A minibinder for 6-carboxy-5,6,7,8-tetrahydropterin synthase

A histidine on one of the target's strands, its ring able both to hydrogen-bond and to lie against a greasy side chain, marked the site. The target was 6-carboxy-5,6,7,8-tetrahydropterin synthase from Thermodesulfobacteriota, and the binder was a helical protein of 86 residues. Nothing here was measured: every structure and every effect on binding is a prediction.

The target: MLTITKEFSFHAAHRLHLRNLSESDNLRIYGNCARLHGHTYRLQVQLAGRPDETGMILHFGELKGIVQREVLSRYDHADLSDLPEYHDLPATAENMAEHIFRTLDRALVSNRFRLEQVTVFETQTAWATRSRDGGEHA

The starting binder: SKEEKEEKENKKTSEANDAEFEELMNSLGNYDFDDDNKEFLKKLEEDYLKARKKEKKEKSPKKKRKLLRKQQSALKLIKLIIKSYQ

A model of the two together, with the target as the first chain:
């Protein structure tokens, strides 16, 4: 399987809380993460596919443009907790990877390649990965 | 002219950004940030200063305005973090 990957970086803040739970329950579950705090995220976007006659699966500049338009324009320097997709679910690395995957999958339509996975690094050592075959029927 | 109007607006925005940045940086000592947010705020300060340095060197009013918006984005997030400690 041939893949290409491009990495992006953005700053954002979030707080981890469930709006249907009490403040004390959220504090018990999330601890200090229930208070607004920031991360410098890394986002890796991986495509699997075949090169065209120019030798590219997709031009990295075109991939950059799509990710900028579909994701970074909304996420960079934002309070993620204010985004509609994170109203009923907290913006954990897991939930971010899932939503970003679904968003980019709709934008990256081709008969030569597909979105293979998305990885969201919350810190240098902690990340979540959503893969196309991510065990929906494991 | 359109170019003169755009340059005047950029200068006004640049002065407003710098004034707000100085106010925010001077206020940081008023809060007991945890280590993670101290590190994050330092990165946002660096982002602001980097965009400002590029903006001061930029000749194109359009590209200059883009760099001014990057400055504003950093200020917005700094303010959000500070507000969470108020």
């Amino acid at each position: 399987m041939l893949t290409i990957t491009k990495e992006f970086s953005f700053h954002a803040a979030h707080r981890l809380h469930l709006r249907n739970l009490s403040e004390s329950d959220n504090l018990r579950i999330y601890g200090n993460c229930a208070r607004l705090h920031g991360h410098t995220y890394r986002l890796q976007v991986q495509l699997a596919g075949r090169p065209d006659e120019t030798g590219m699966i997709l031009h990295f500049g075109e991939l950059k443009g799509i990710v900028q338009r579909e994701v970074l324009s909304r996420y960079d320097h934002a309070d993620l907790s204010d985004l509609p997709e994170y109203h009923d679910l907290p913006a954990t690395a897991e939930n971010m990877a899932e939503h970003i995957f679904r968003t980019l999958d709709r934008a990256l339509v081709s008969n030569r390649f597909r979105l293979e996975q998305v990885t969201v690094f919350e810190t240098q050592t902690a990340w979540a990965t959503r893969s196309r075959d991510g065990g929906e029927h494991a | 002219s359109k170019e003169e109007k755009e340059e005047k607006e950029n200068k006004k925005t640049s002065e407003a950004n710098d004034a707000e940045f100085e106010e925010l940086m001077n206020s940081l000592g008023n809060y007991d940030f945890d280590d993670d947010n101290k590190e994050f705020l330092k990165k946002l300060e660096e982002d602001y200063l980097k965009a400002r340095k590029k903006e001061k060197k930029e000749k194109s009013p359009k590209k200059k305005r883009k760099l001014l918006r990057k400055q504003q984005s950093a200020l917005k997030l700094i303010k959000l973090i500070i507000k969470s400690y108020q």

That histidine was the target's His11. Around it lay His37, Gly38, His39 and Thr40, also on strands, and Leu36 and His77 in loops, all facing the binder's second and third helices. A script chose the swaps, each time altering the best design so far, the incumbent.

Design 1. We begin with S73R/A74F/L80V, in the third helix. The binder's Ser73 had rested against the target's His77, Ala74 had grazed that ring, and Leu80 had brushed the target's Leu36 and Asp79. This binder was predicted to bind more weakly than the incumbent. It had no reliable placement on the target. Two bulky newcomers may have crowded His77, though shortening Leu80 could also have mattered.

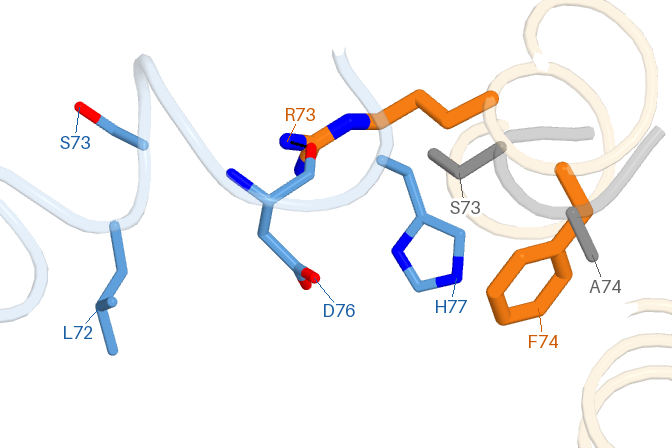
S73R and A74F near the target's Asp76 and His77, with old side chains gray, new ones orange and target residues blue. Here and below, any dashes link polar atoms that lie close in one sampled model; the text follows the consensus of the predictions, so the two can differ.

Design 2. In D47H/S73L, the binder gave up Asp47, hydrogen-bonded to the target's His11, and Ser73, beside the target's His77. Given these swaps, it was expected to bind about as before, so the incumbent stayed. The new histidine leaned on His11 and the leucine on His77. Packing may have made up for the lost hydrogen bond.

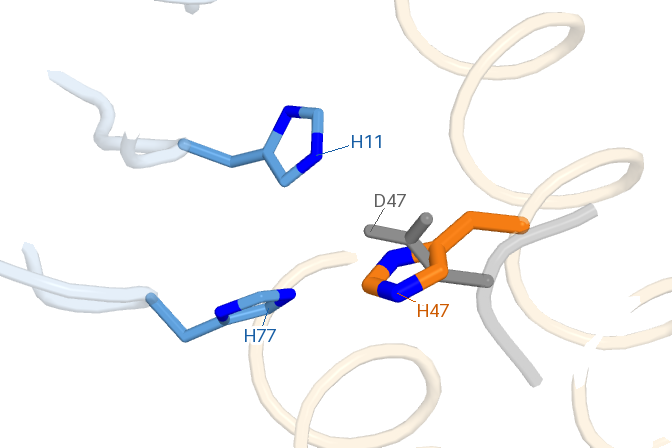
D47H with the target's His11 and His77.

Design 3. Next came N37S/L44K/Y85W. The binder's Asn37 had touched the target's His37 and hydrogen-bonded to the Gly38 backbone, while Leu44 had met the target's His11 and Tyr85 its Arg35. This variant's predicted binding was far weaker, with no trustworthy pose. Serine may have fallen short of the backbone, and lysine put a charge where leucine had covered a ring, but the effects could not be separated.

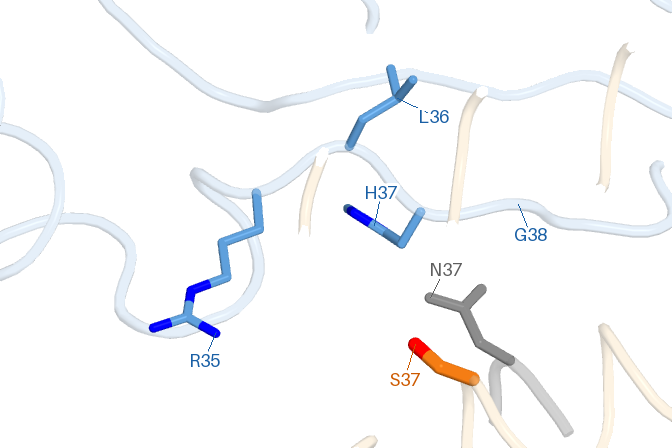
N37S with the target's Arg35, Leu36, His37 and Gly38.

Design 4. F40W/A74L changed the binder's Phe40, which lay across the target's His11, Gly38 and His39, and Ala74, at the edge of the target's His77. The predicted interface was worse than the incumbent's, and the binder's position became uncertain. Glycine leaves a strand's backbone exposed to a flat ring, but tryptophan may have been too broad for that spot. The leucine could equally have interfered.

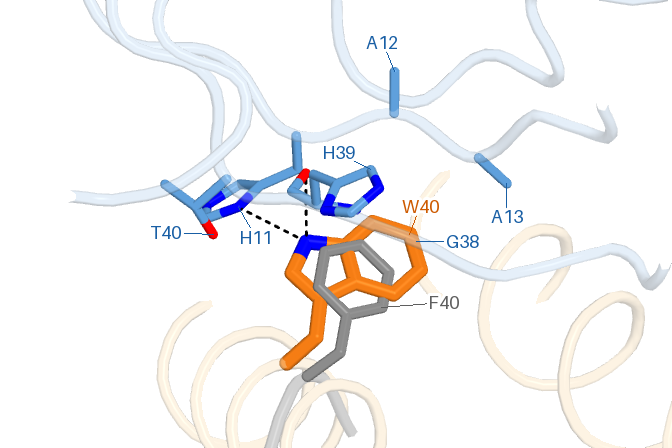
F40W with the target's His11, Gly38 and His39.

Design 5. Then we had F40Y/L80A, adding a hydroxyl to the binder's ring over the target's Gly38 and trimming the leucine near the target's Leu36 and Asp79. This binder was predicted to bind more weakly, again without a dependable pose. The hydroxyl may have been hard to accommodate, or Leu80 may have supported the binder more than its light contacts suggested.

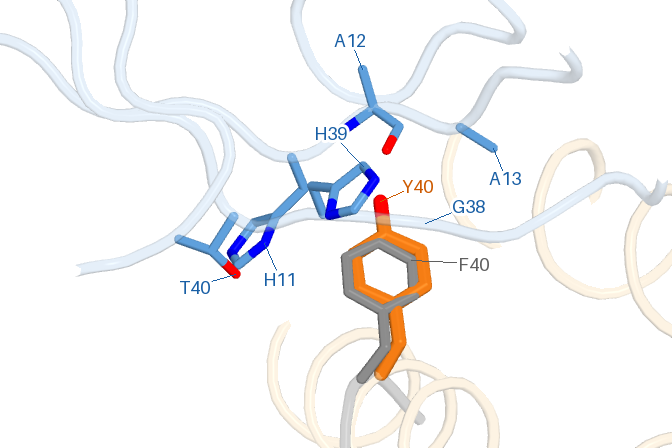
F40Y with the target's His11, Gly38 and His39.

Design 6. D36T/S73G replaced the binder's Asp36, which had no lasting target contact, and Ser73, against the target's His77. With these swaps it was predicted to bind better, and it became the incumbent. Thr36 just reached the target's Gly38, Gly73 only skimmed His77, and the binder's Asp47 lost its hydrogen bond to the target's His11. Such sparse contacts did not explain the gain, though shedding a charge or a side chain may have eased the approach.

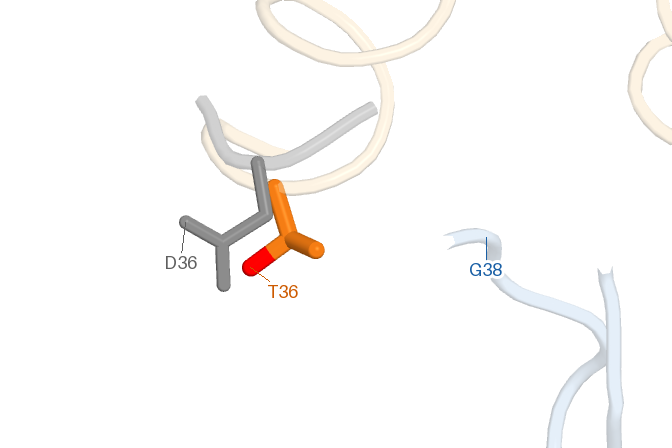
D36T beside the target's Gly38.

Design 7. Consider D34P/F40K/L80P. The binder's Asp34, in a loop, had grazed the target's Arg35; Phe40 had covered the target's Gly38, and Leu80 had brushed its Leu36. Binding was computed to be far weaker, and no convincing pose emerged. Lysine offered no flat face, and proline within the third helix would probably have disrupted its backbone hydrogen bonding.

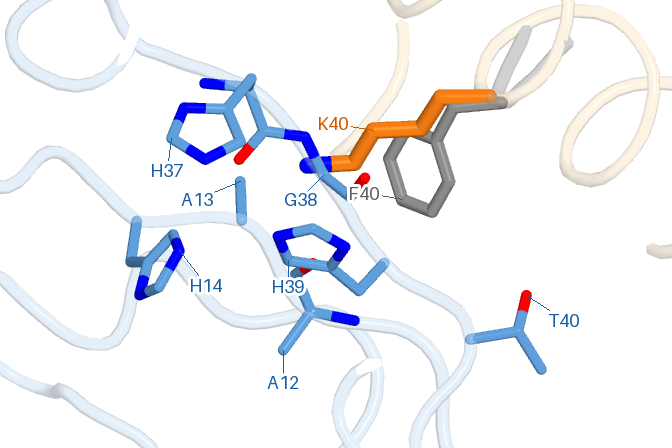
F40K, laid onto the earlier design's pose, near the target's His37, Gly38 and His39.

Design 8. L80F/Y85H altered the end of the third helix, where the binder's Leu80 lightly met the target's Leu36 and Asp79, and Tyr85 had started out against the target's Arg35. The predicted interface was much poorer, with no settled pose. Larger and smaller replacements for Leu80 had now both accompanied losses, suggesting a preference for leucine's shape, although none had come alone.

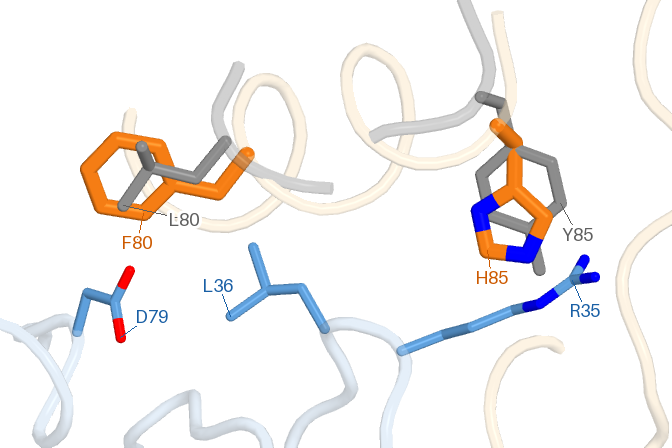
L80F and Y85H with the target's Arg35, Leu36 and Asp79.

Design 9. F40N/L77W/I81N changed three hydrophobic binder residues. Phe40 had lain over the target's Gly38, Leu77 against its His11 and His77, and Ile81 against its Leu36 and His37. This binder was predicted to bind far more weakly and could not be placed reliably. The asparagines probably removed too much nonpolar surface, while tryptophan may have overfilled the space between the histidines.

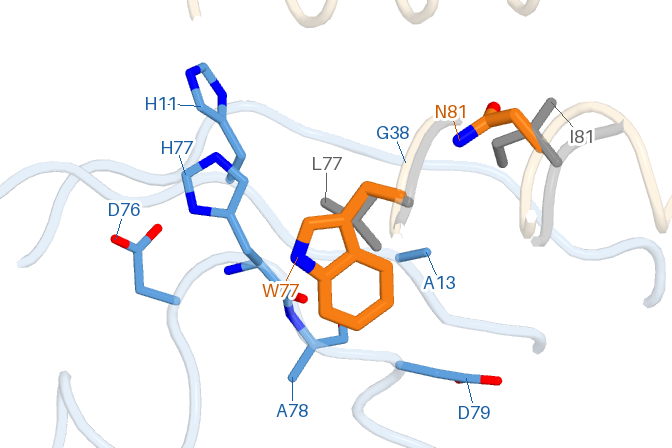
L77W and I81N, laid onto the earlier design's pose, near the target's His11, Gly38 and His77.

Design 10. We turn to D47S/K70E. In the incumbent, the binder's Asp47 touched the target's His11 and hydrogen-bonded to its His77, which Lys70 only grazed. Given this pair, the binder was predicted to bind better, and both swaps were carried forward. Ser47 kept the His11 contact without the hydrogen bond, and Glu70 remained peripheral. A small neutral residue may have been easier to bury than aspartate, or the charge reversal may have helped.

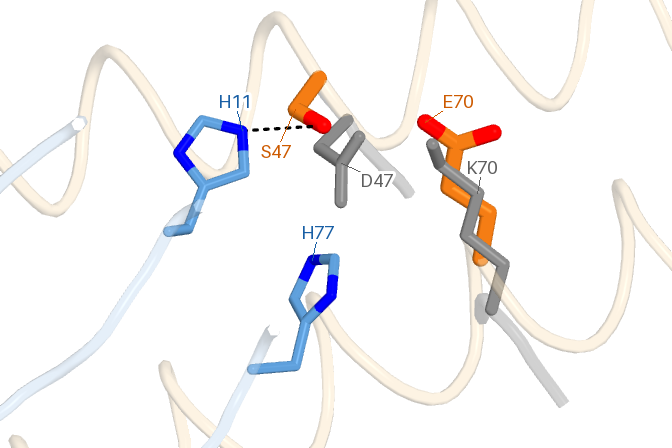
D47S and K70E with the target's His11 and His77.

Design 11. T36K/G73P replaced the binder's Thr36, by now resting on the target's His37, and Gly73, close to the target's His77. Predicted binding was far weaker. Lysine still met His37 and proline pressed on His77, but the binder's Ile81 lost the target's Leu36 and His37. Proline may have bent the third helix and lifted its far end away.

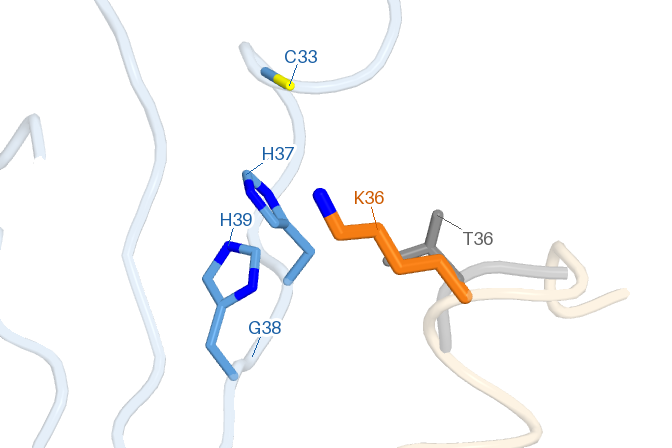
T36K with the target's His37, Gly38 and His39.

Design 12. F40S/L44W/G73N changed the binder's ring over the target's Gly38, its leucine on the target's His11, and its glycine near the target's His77. The modelled interface was far worse. Yet Ser40 hydrogen-bonded to the Gly38 backbone, Trp44 did so to the target's His11 and Thr40, and Asn73 lay against His77. The new bonds apparently could not replace the broad cover phenylalanine had given.

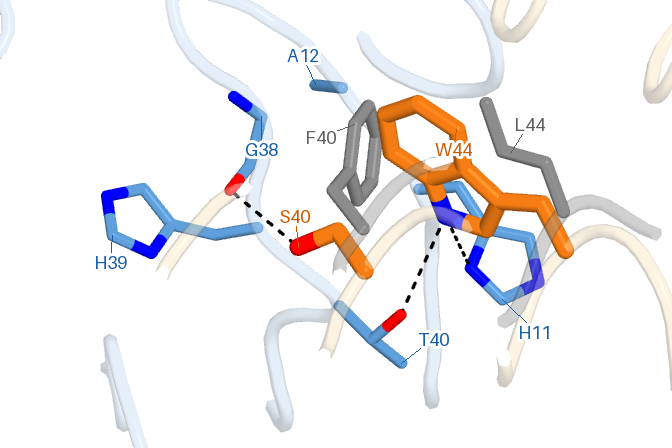
F40S and L44W with the target's His11, Gly38 and Thr40.

Design 13. In G73N/K76R/L77I, the binder's Gly73 had skimmed the target's His77, Lys76 had hydrogen-bonded to that residue's backbone, and Leu77 had bridged the target's His11 and His77. This binder was predicted to bind more weakly. Arg76 kept the bond and Asn73 met His77, but Ile77 exchanged His11 for the target's Ala78. Branching nearer the backbone may have spoiled the bridge, despite small gains elsewhere.

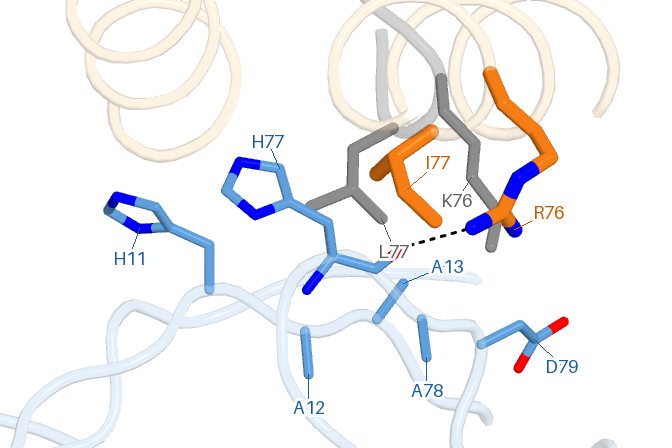
L77I and K76R with the target's His11, His77 and Ala78.

Design 14. G73E/L77I revisited the binder's glycine near the target's His77 and its leucine between the histidines. So changed, the binder was expected to bind far worse. Ile77 touched the target's Ala13, His77 and Ala78 but again missed His11, while Glu73 made little contact. The steeper fall might have reflected repulsion from the target's nearby Asp76, or the absence of Arg76 from the binder.

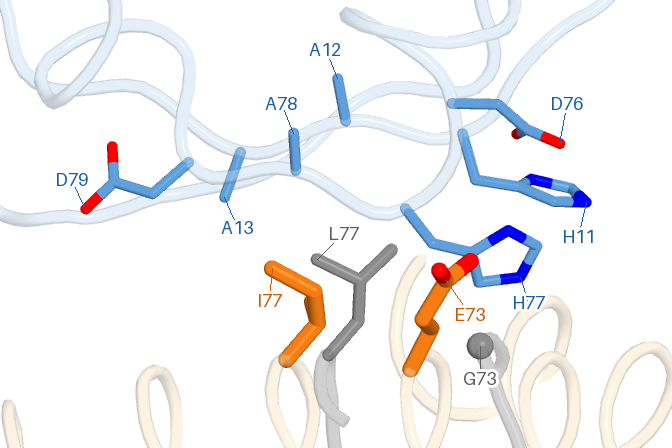
L77I and G73E with the target's His11, Asp76, His77 and Ala78.

Design 15. A74G/L77N removed the binder's methyl group beside the target's His77 and changed the leucine spanning the target's His11 and His77. Binding was predicted to be much weaker. Asn77 hydrogen-bonded to the His11 backbone and to His77, but the binder's Ile81 slipped off the target's Leu36. Polar bonds seemed a poor substitute for leucine's packing, and another glycine may have loosened the helix.

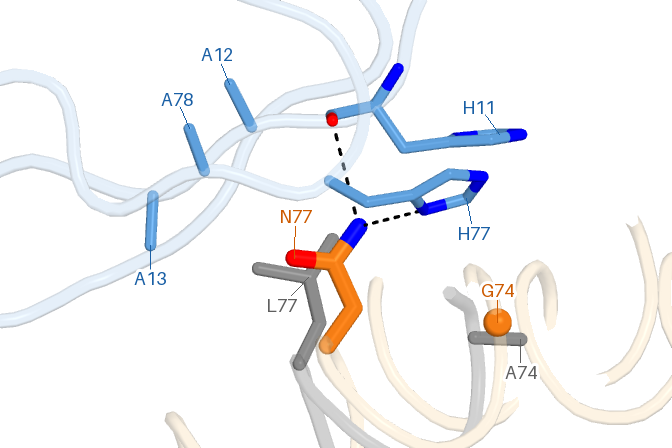
L77N and A74G with the target's His11 and His77.

Design 16. E39K/K43D/K79R involved the binder's Lys43, which brushed the target's Thr40, and Glu39 and Lys79, neither in steady contact. The predicted interface was better, and this became the incumbent. Asp43 hydrogen-bonded to Thr40, while the other two stayed clear of the target. A short carboxylate suits a threonine hydroxyl, making that bond the likeliest explanation, although the swap was not isolated.

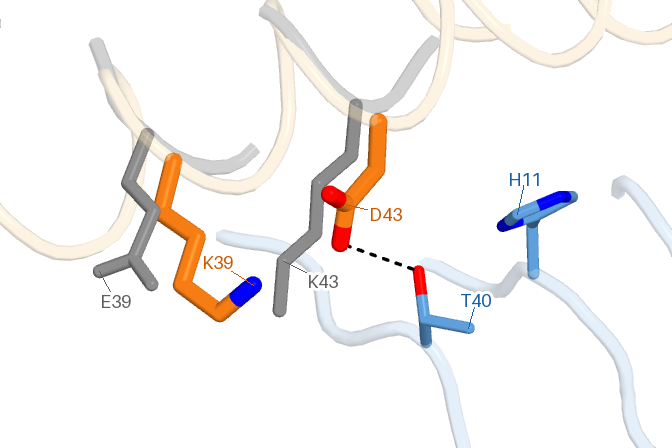
K43D and E39K with the target's His11 and Thr40.

Design 17. T36I/F40Y changed the binder's Thr36, on the target's His37, and Phe40, now spanning the target's His11, Ala12, Gly38 and His39. This binder was predicted to bind far more weakly. Ile36 retained His37, while Tyr40 hydrogen-bonded to the His39 backbone and left His11 and Ala12. The binder's Asn37 and Asp43 lost their bonds to the target's Gly38 and Thr40, and Leu44 lost His11. Satisfying the hydroxyl may have displaced the second helix.

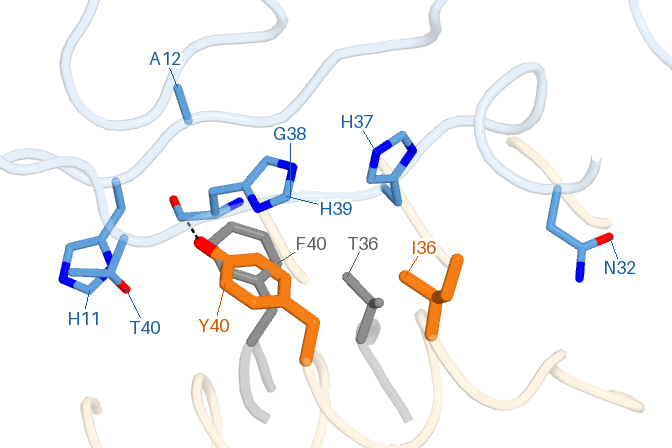
F40Y and T36I with the target's His11, His37, Gly38 and His39.

Design 18. S1G/N26K altered the binder's first residue and one in its first helix, neither in regular contact with the target. With them, it was expected to bind no differently, and the incumbent stayed. The replacements also remained off the interface, presumably why they mattered so little.

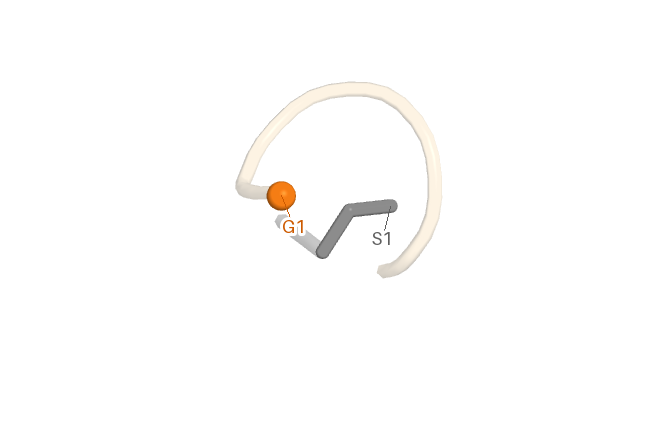
S1G, with no target residue close enough to be drawn.

Design 19. In D35E/D43A/G73S, the binder's Asp35 had lacked a steady partner, Asp43 had hydrogen-bonded to the target's Thr40, and Gly73 had skimmed the target's His77. Predicted binding was weaker. Glu35 stayed clear, Ala43 could only graze the target's His11 and Thr40, and Ser73 met His77. The binder's Ser47 and Leu77 both left His11. Those losses and the missing Thr40 bond probably outweighed new contacts elsewhere.

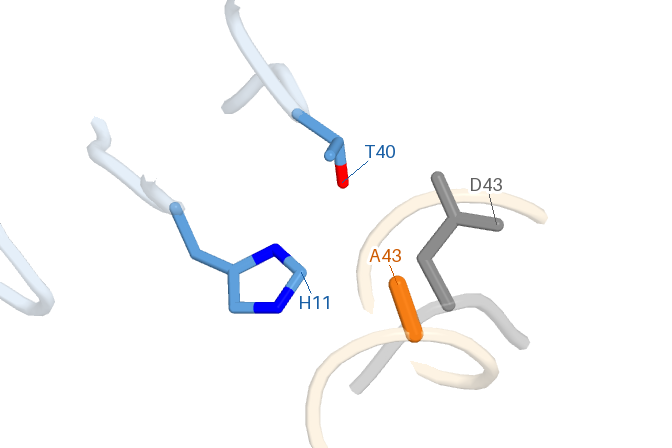
D43A with the target's His11 and Thr40.

The best overall was therefore design 16, carrying D36T/E39K/K43D/D47S/K70E/S73G/K79R. It was predicted to bind far better than the starting binder, with a confidently modelled interface.

The final binder: SKEEKEEKENKKTSEANDAEFEELMNSLGNYDFDDTNKKFLKDLEESYLKARKKEKKEKSPKKKRKLLREQQGALKLIRLIIKSYQ

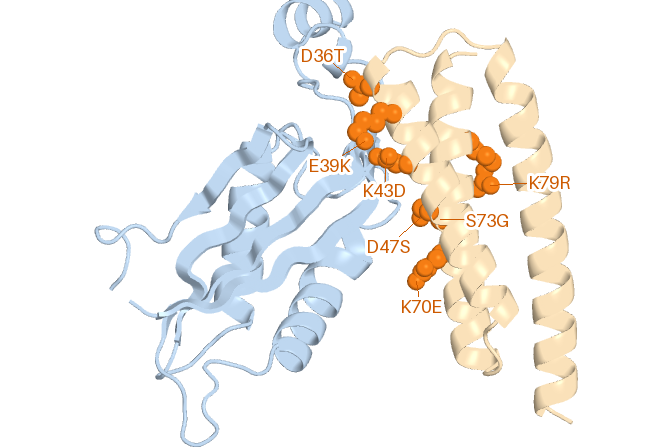
The final complex, with the target pale blue, the binder pale orange and the side chains that differ from the start as orange spheres.

So what did this target want? The predictions favored nonpolar side chains of the right shape around its histidines: the binder's Phe40 across the target's His11, Ala12, Gly38 and His39, Leu44 on His11, Leu77 between His11 and His77, and Ile81, joined by Ser84, at the target's Leu36. Around these they favored polar anchors, with the binder's Asn37 bonding to the backbone of the target's Leu36 and Gly38, Asp43 to its Thr40, and Lys76 to the backbone of its His77. Small residues suited binder positions 36, 47 and 73, although histidine at 47 and leucine at 73 were tolerated together.

The predictions disfavored replacing the binder's Phe40, Leu77 or Leu80, putting proline in the third helix, and trading packing on the target's His11 for extra hydrogen bonds. Because the swaps always came in groups, these were patterns across designs, and no single residue's share was established.